Student: The target is a thioredoxin-like fold domain-containing protein from Aeropyrum.

Target sequence: MVEATIYVGIDWRGRLAERVVREAAAILAREYGVPLEVSVVEIPSDSRESESRGLPVLMVDGIVVAEGRVPSIEEVVDGVFKMLEAARGVGPAGFPVFDDGVWDVVEEAIA

Starting minibinder: SRREELIALRAKLIIAREEQIEALKAWEKTVKTKMQRKIFKRYEKIFFRNMRHFNKNIAKINRKLEAMQ

In silico complex, binder last:
């Protein structure tokens, strides 16, 4: 299960960021059959303090996808597929992804 | 034998290459929206990079097999 955690302050940017992540989760489930668990961590900070702390911050499986700005839906979806590529070697629609490490192994086997 | 290992690896690469081609073609048929197209285009770049790797490595194996005759 891929997890998205979004850290938000108490301001409009934080509320918008949460909405974007939840909408991306709906798209991932509906269009790609990929479940995304969404966790929202609210930090008690106003707009000015949130900006100085670099909020909002979106993490997907512990990797920072966006910080100091509201993520786009595309960024959330992209971050999820990057984690699926890393964990399972597949992209959207089950497309097989070969990273540079695979090619290094192939070249060594030829050598 | 080394020759047999190279022949087996070449076969695996050819099969994987064809599987990736078919996967991309099947995926393209499902692309409808601008966002889906943008995501698809990013992976299409990865696909072409992988095709270069497949073709390069298959050619390397062919040259090695020819040298063993």

All structures and outcomes here are computed predictions, so real binding may differ.

What does Q20->N do? Binder Q20, in helix 1, rests against target F95 and hydrogen-bonds to the backbone of target P96.

Tutor: It is predicted to be tolerated, with no real change, so the starting design remains the baseline. N20 keeps both contacts, suggesting that the shorter amide still reaches.

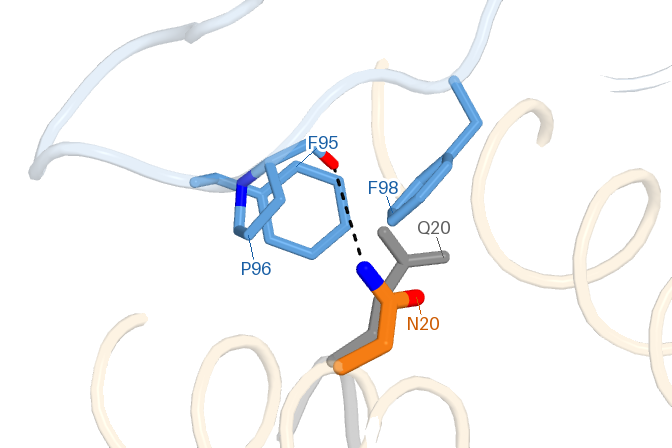
Q20->N beside target F95, P96 and F98, with the old side chain gray, the new one orange and target residues blue. Dashes in these pictures mark polar contacts in a single prediction; some don't hold up in repeat predictions, and the text doesn't count them.

Student: In helix 2, binder Q36 hydrogen-bonds to target E31. What about Q36->E?

Tutor: This mutation is predicted to be damaging and is dropped. E36 finds no lasting partner, and contacts shift elsewhere: binder M35 leaves target I27 for V34 and F81, and binder Q20 loses its backbone bond. Target E31 probably repels the new negative charge.

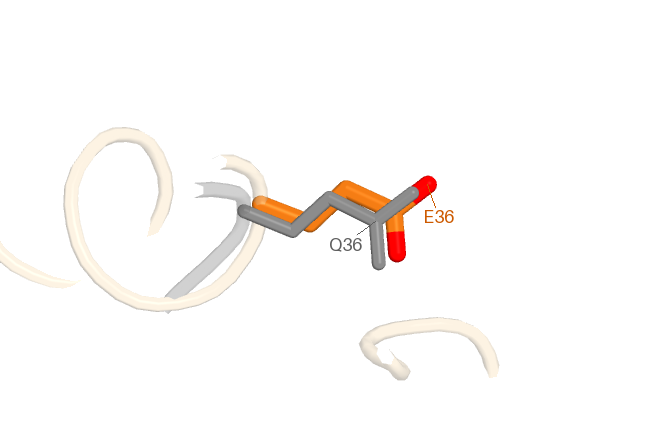
Q36->E, with the old binder overlaid on the new pose and no target residue near enough to draw.

Student: And L9->F/L13->V/Q36->I/F47->K? Binder L9 touches target A109 and I110, while L13, Q36 and F47 meet target V106, E31 and F95, respectively.

Tutor: The variant is predicted to be severely damaging, with no reliable placement on the target. Putting lysine against a nonpolar ring may be costly, but any of the four mutations could contribute.

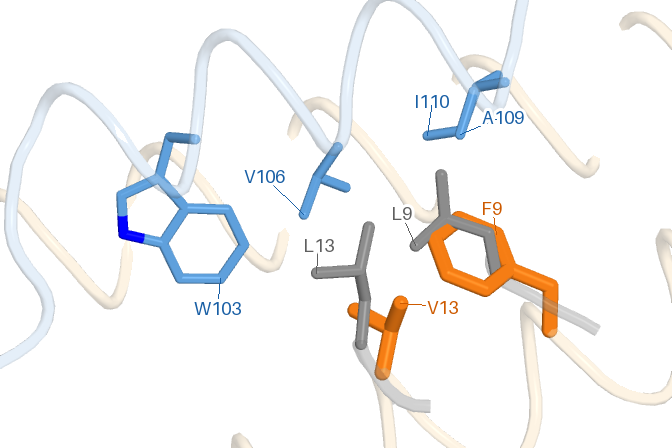
L9->F/L13->V near target W103, V106, A109 and I110.

Student: Binder N50 hydrogen-bonds to target W103, and binder F54 lies against target F98 and W103. How does N50->F/F54->Y fare?

Tutor: It is predicted to be very damaging, leaving the binding arrangement uncertain. Phenylalanine cannot make N50's hydrogen bond, and tyrosine brings a hydroxyl into an aromatic contact; either might be responsible.

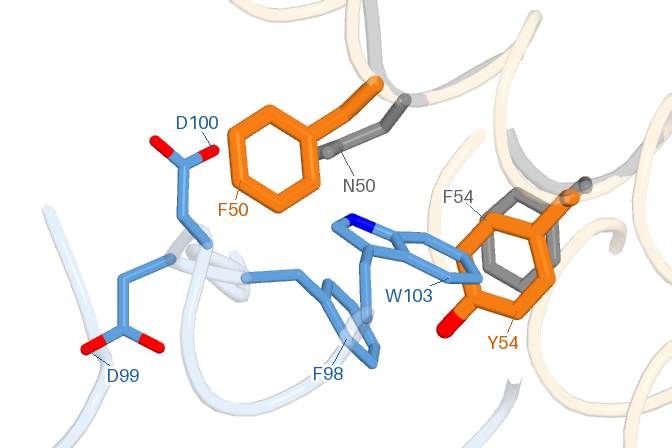
N50->F/F54->Y overlaid on the earlier pose, with target F98, D99, D100 and W103.

Student: What of Q36->Y/Y43->H? Binder Q36 bonds to target E31, while binder Y43 hydrogen-bonds to target E85 and nestles among target G91, P92, F95 and V97.

Tutor: This pair is predicted to be highly damaging, and no dependable complex emerges. Histidine may be too short to replace Y43, though the bulk added at 36 could also matter.

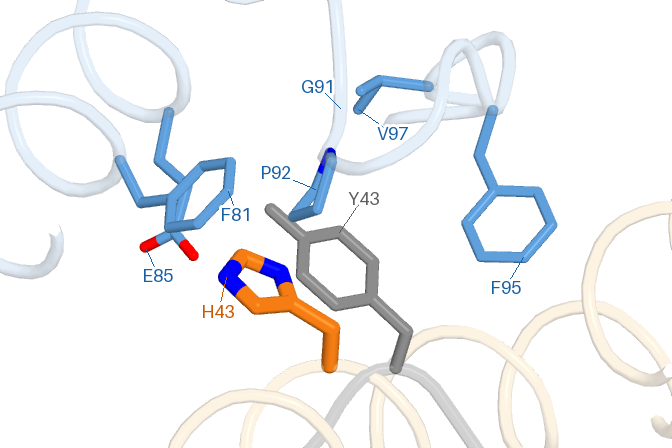
Y43->H among target F81, E85, G91, P92, F95 and V97.

Student: R42->H/Y43->E changes that same tyrosine, plus binder R42, which forms a salt bridge with target D78. What happens?

Tutor: The effect is predicted to be severely damaging, with no trustworthy contacts to inspect. Plausibly, losing a positive charge and trading a ring for an acid suits neither target D78 nor E85.

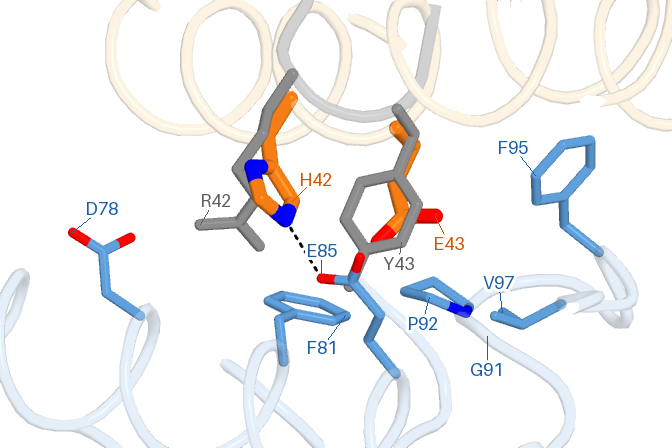
R42->H/Y43->E with target D78, F81, E85, G91, P92, F95 and V97.

Student: How about Q36->S/R42->M/F47->L/K64->R? The original residues contact target E31, D78, F95 and I110, in that order.

Tutor: Together they are predicted to be very damaging, so the baseline is still the starting design. The binder cannot be placed with confidence. Removing a salt bridge and an aromatic ring might explain it, but the effects cannot be separated.

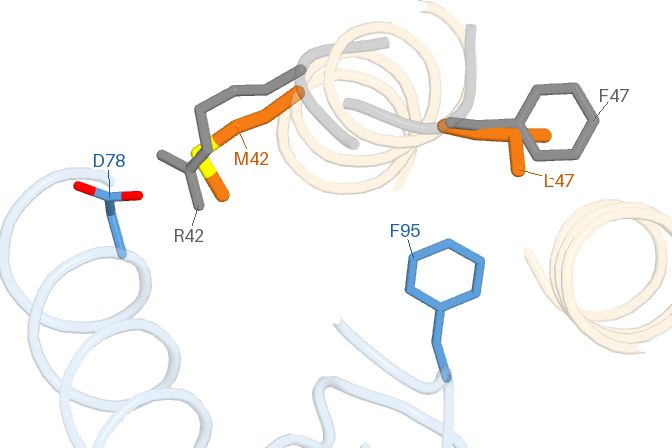
R42->M/F47->L beside target D78 and F95.

Student: Binder W27 covers target P92, A93 and F95, and binder F47 also touches F95. What does W27->Y/F47->Y do?

Tutor: It is predicted to be advantageous, and both mutations enter the baseline. The tyrosines retain those contacts, while binder A23 now meets target F95 and P96, and binder I39 meets target V77. Keeping rings but altering their shapes may let the helices settle closer, though neither mutation can be credited alone.

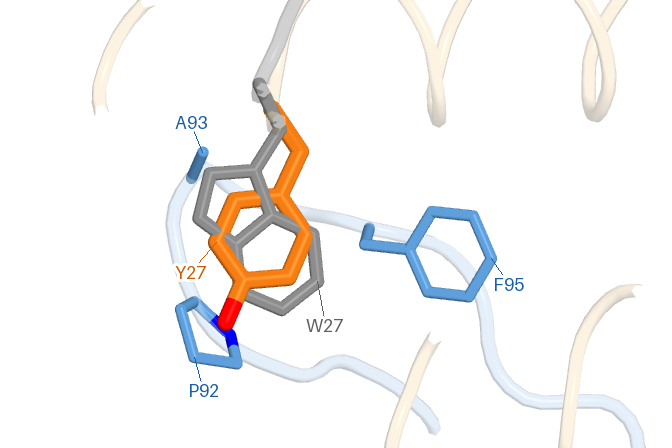
W27->Y beside target P92, A93 and F95.

Student: And L9->F/L13->Y/K38->N/N50->S? The leucines touch target V106, A109 and I110, binder K38 pairs with target E74, and binder N50 meets target F98 and W103.

Tutor: This variant is predicted to be highly damaging and has no convincing bound structure. Larger rings may crowd the target helix, or the shorter side chains at 38 and 50 may miss their partners.

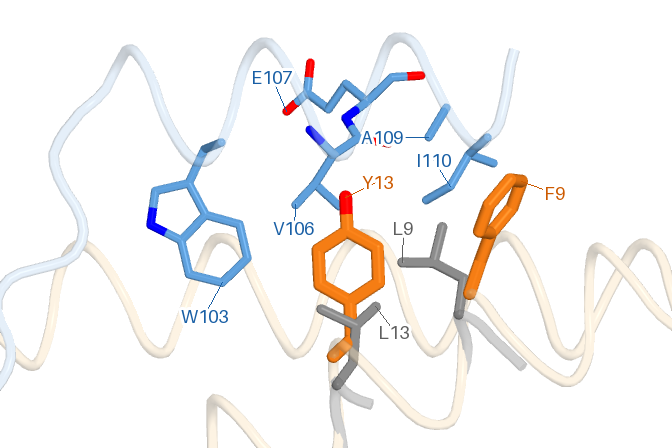
L9->F/L13->Y overlaid on the earlier pose, with target W103, V106, E107, A109 and I110.

Student: Binder Q20 now contacts target F95, P96 and F98, and binder Q36 contacts target E31 and Y32. What about Q20->Y/Q36->Y?

Tutor: It is predicted to be severely damaging, and the baseline stands. Where the binder sits becomes unclear; perhaps one or both sites lack room for a rigid ring.

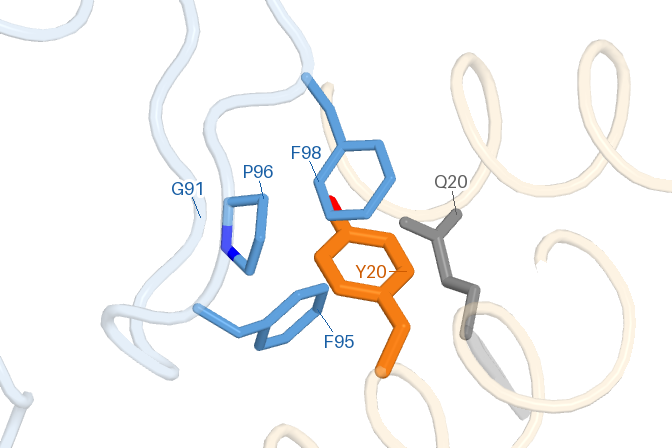
Q20->Y near target G91, F95, P96 and F98.

Student: What does K38->I do, given binder K38's salt bridge with target E74?

Tutor: The mutation is predicted to be advantageous and joins the baseline. I38 leans against target E74, binder M35 reaches target I73, and binder T33 gains a hydrogen bond to target E31 as binder Q36 loses one. Salt bridges compete with water and often add little, so nonpolar packing may serve better here.

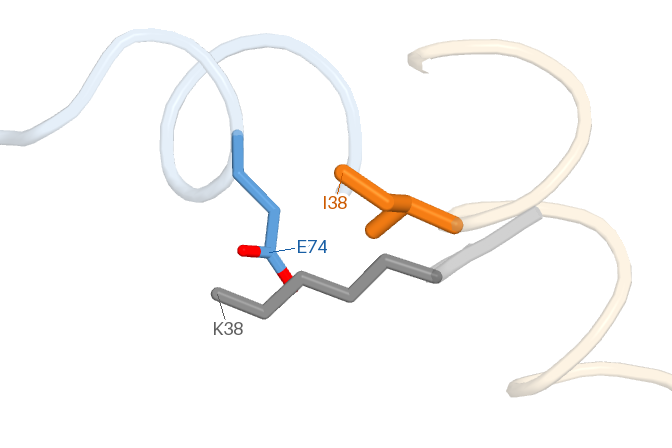
K38->I beside target E74.

Student: Binder N50 sits against target F98 and W103, hydrogen-bonding to the latter. How does N50->D fare?

Tutor: It is predicted to be damaging on this baseline, which stays unchanged. D50 keeps those contacts and adds a bond to the backbone of target F98, so its own contacts don't explain the result. The cost may lie elsewhere: among other shifts, binder Y27 loses target A93 and F95, and binder Q20 loses target F98.

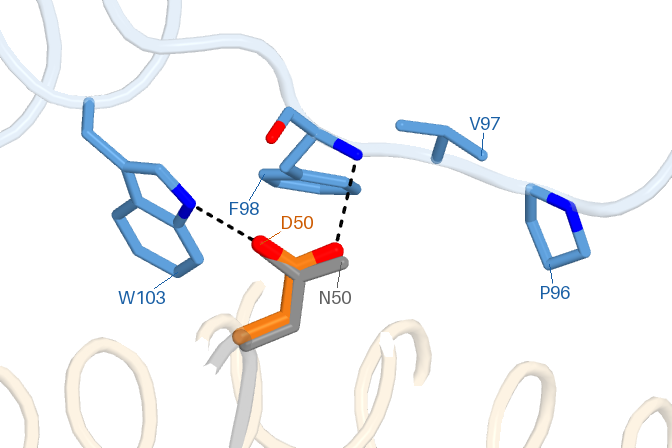
N50->D with target P96, V97, F98 and W103, the old binder overlaid on the new pose.

Student: What about Q20->N/L24->F/R42->K/N50->D? Binder Q20, L24 and N50 lie along the target's stretch from F95 to W103. Binder R42 bridges to target D78 and E85, close to the positive target K82.

Tutor: The combination is predicted to be advantageous, and all four mutations are carried forward. N20 only grazes the target, F24 meets target F95, and D50 again bonds to target F98 and W103. K42 touches target D78 and pairs with target E74, while binder I46 gains target V97. Less repulsion from target K82 or an added ring may help. Neither Q20->N nor N50->D helps singly on earlier baselines, so context seems to matter.

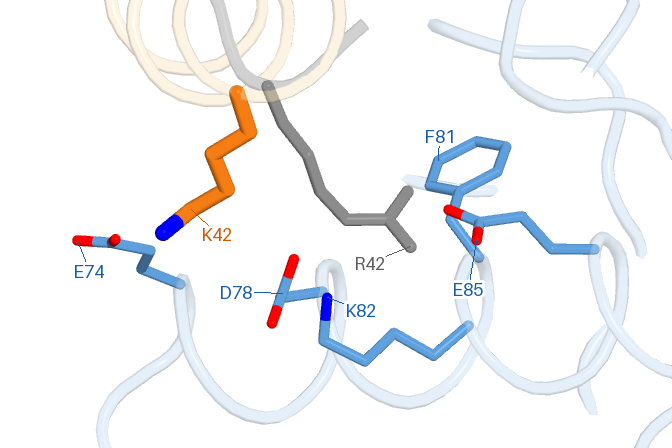
R42->K with target E74, D78, F81, K82 and E85.

Student: Binder N57 touches target V106 and I110. What does N57->Y change?

Tutor: It is predicted to be tolerated, about level with the baseline, and is not adopted. Y57 adds contact with target W103 and a hydrogen bond to target E107, but binder K56 loses its salt bridge to E107. The gains and the loss may cancel.

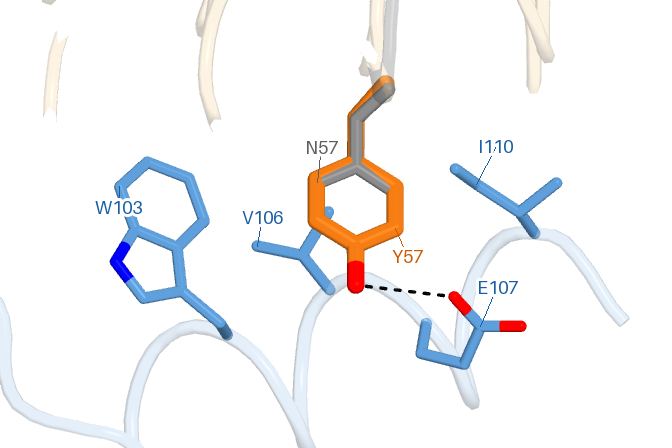
N57->Y near target W103, V106, E107 and I110.

Student: And A23->L/T33->H? Binder A23 fits against target F95 and P96, and T33, in the binder's loop, bonds to target E31.

Tutor: This pair is predicted to be very damaging, with no reliable docking. Leucine may be too large for alanine's space, or histidine may disrupt the loop's hydrogen bond.

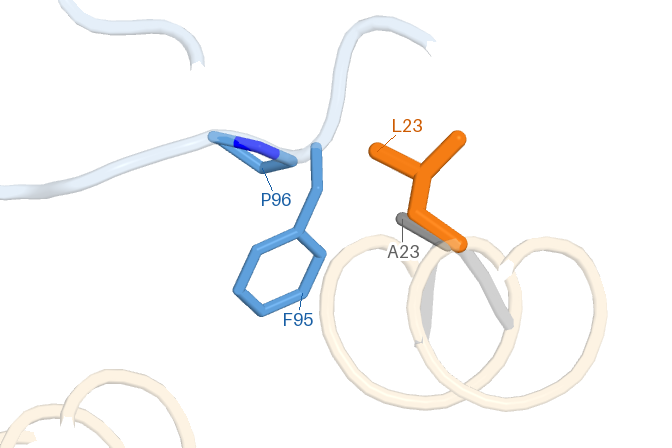
A23->L overlaid on the earlier pose, with target F95 and P96.

Student: How does L6->I/I39->F/Y47->L/F54->Y fare? Binder L6 skims target A109 and I110, and I39 rests on target V77 and D78. Binder Y47 meets target F95, and F54 meets target F98 and W103.

Tutor: It is predicted to be highly damaging, and its contacts cannot be read with confidence. Crowding at 39 is one possibility. Leucine at 47 and tyrosine at 54 also appear in other damaging variants, but never alone.

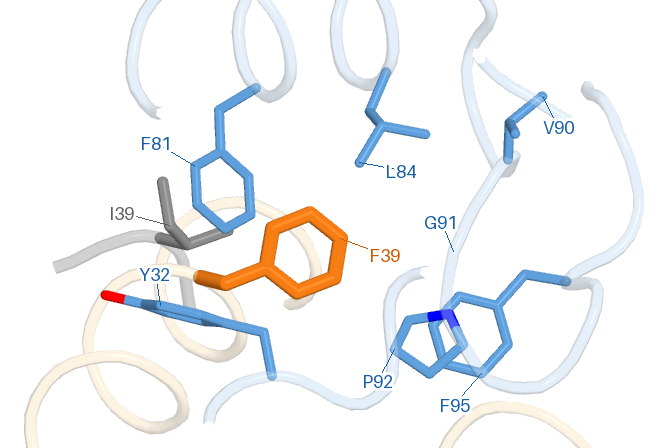
I39->F with target Y32, F81, L84, V90, G91, P92 and F95.

Student: Which design is best overall?

Tutor: The one carrying Q20->N/L24->F/W27->Y/K38->I/R42->K/F47->Y/N50->D, a set predicted to be strongly advantageous over the start, with a confidently modelled interface.

Final sequence: SRREELIALRAKLIIAREENIEAFKAYEKTVKTKMQRIIFKKYEKIYFRDMRHFNKNIAKINRKLEAMQ

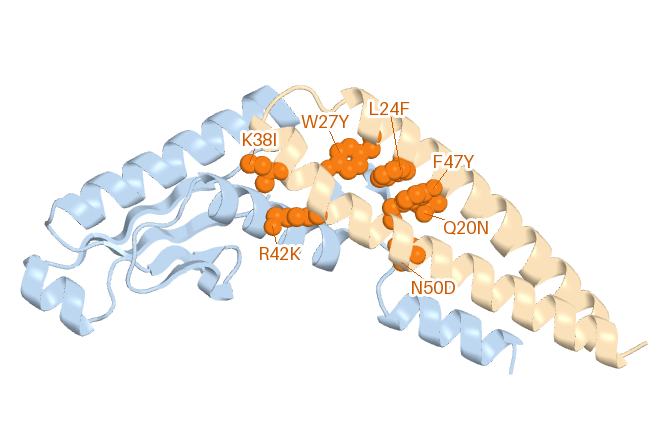
The final complex, with the target pale blue, the binder pale orange and side chains that differ from the start as orange spheres.

Student: So what does this target want from a binder?

Tutor: The predictions favor aromatic rings at binder positions 24, 27, 43 and 47 around target F95, with a small alanine at 23 and Y43 also bonding to target E85. Binder F54 and a short polar residue at 50 engage target F98 and W103, although aspartate there is favored only alongside other mutations. Aliphatic binder residues L9, L13 and I61 cover target A109, V106 and I110.

Along the target helix bearing E74, V77 and D78, the favored binder has nonpolar residues at 35, 38 and 39 and lysine at 42. Neutral polar groups at binder 33 and 36 suit target E31.

The predictions argue against an acid at binder 36. Less certainly, since these mutations come in groups, they disfavor replacing the six-membered rings at 43 and 47 or adding bulk at 9, 20, 23 and 36. An extra hydrogen bond is no guarantee of improvement, so each mutation is best judged across the whole interface.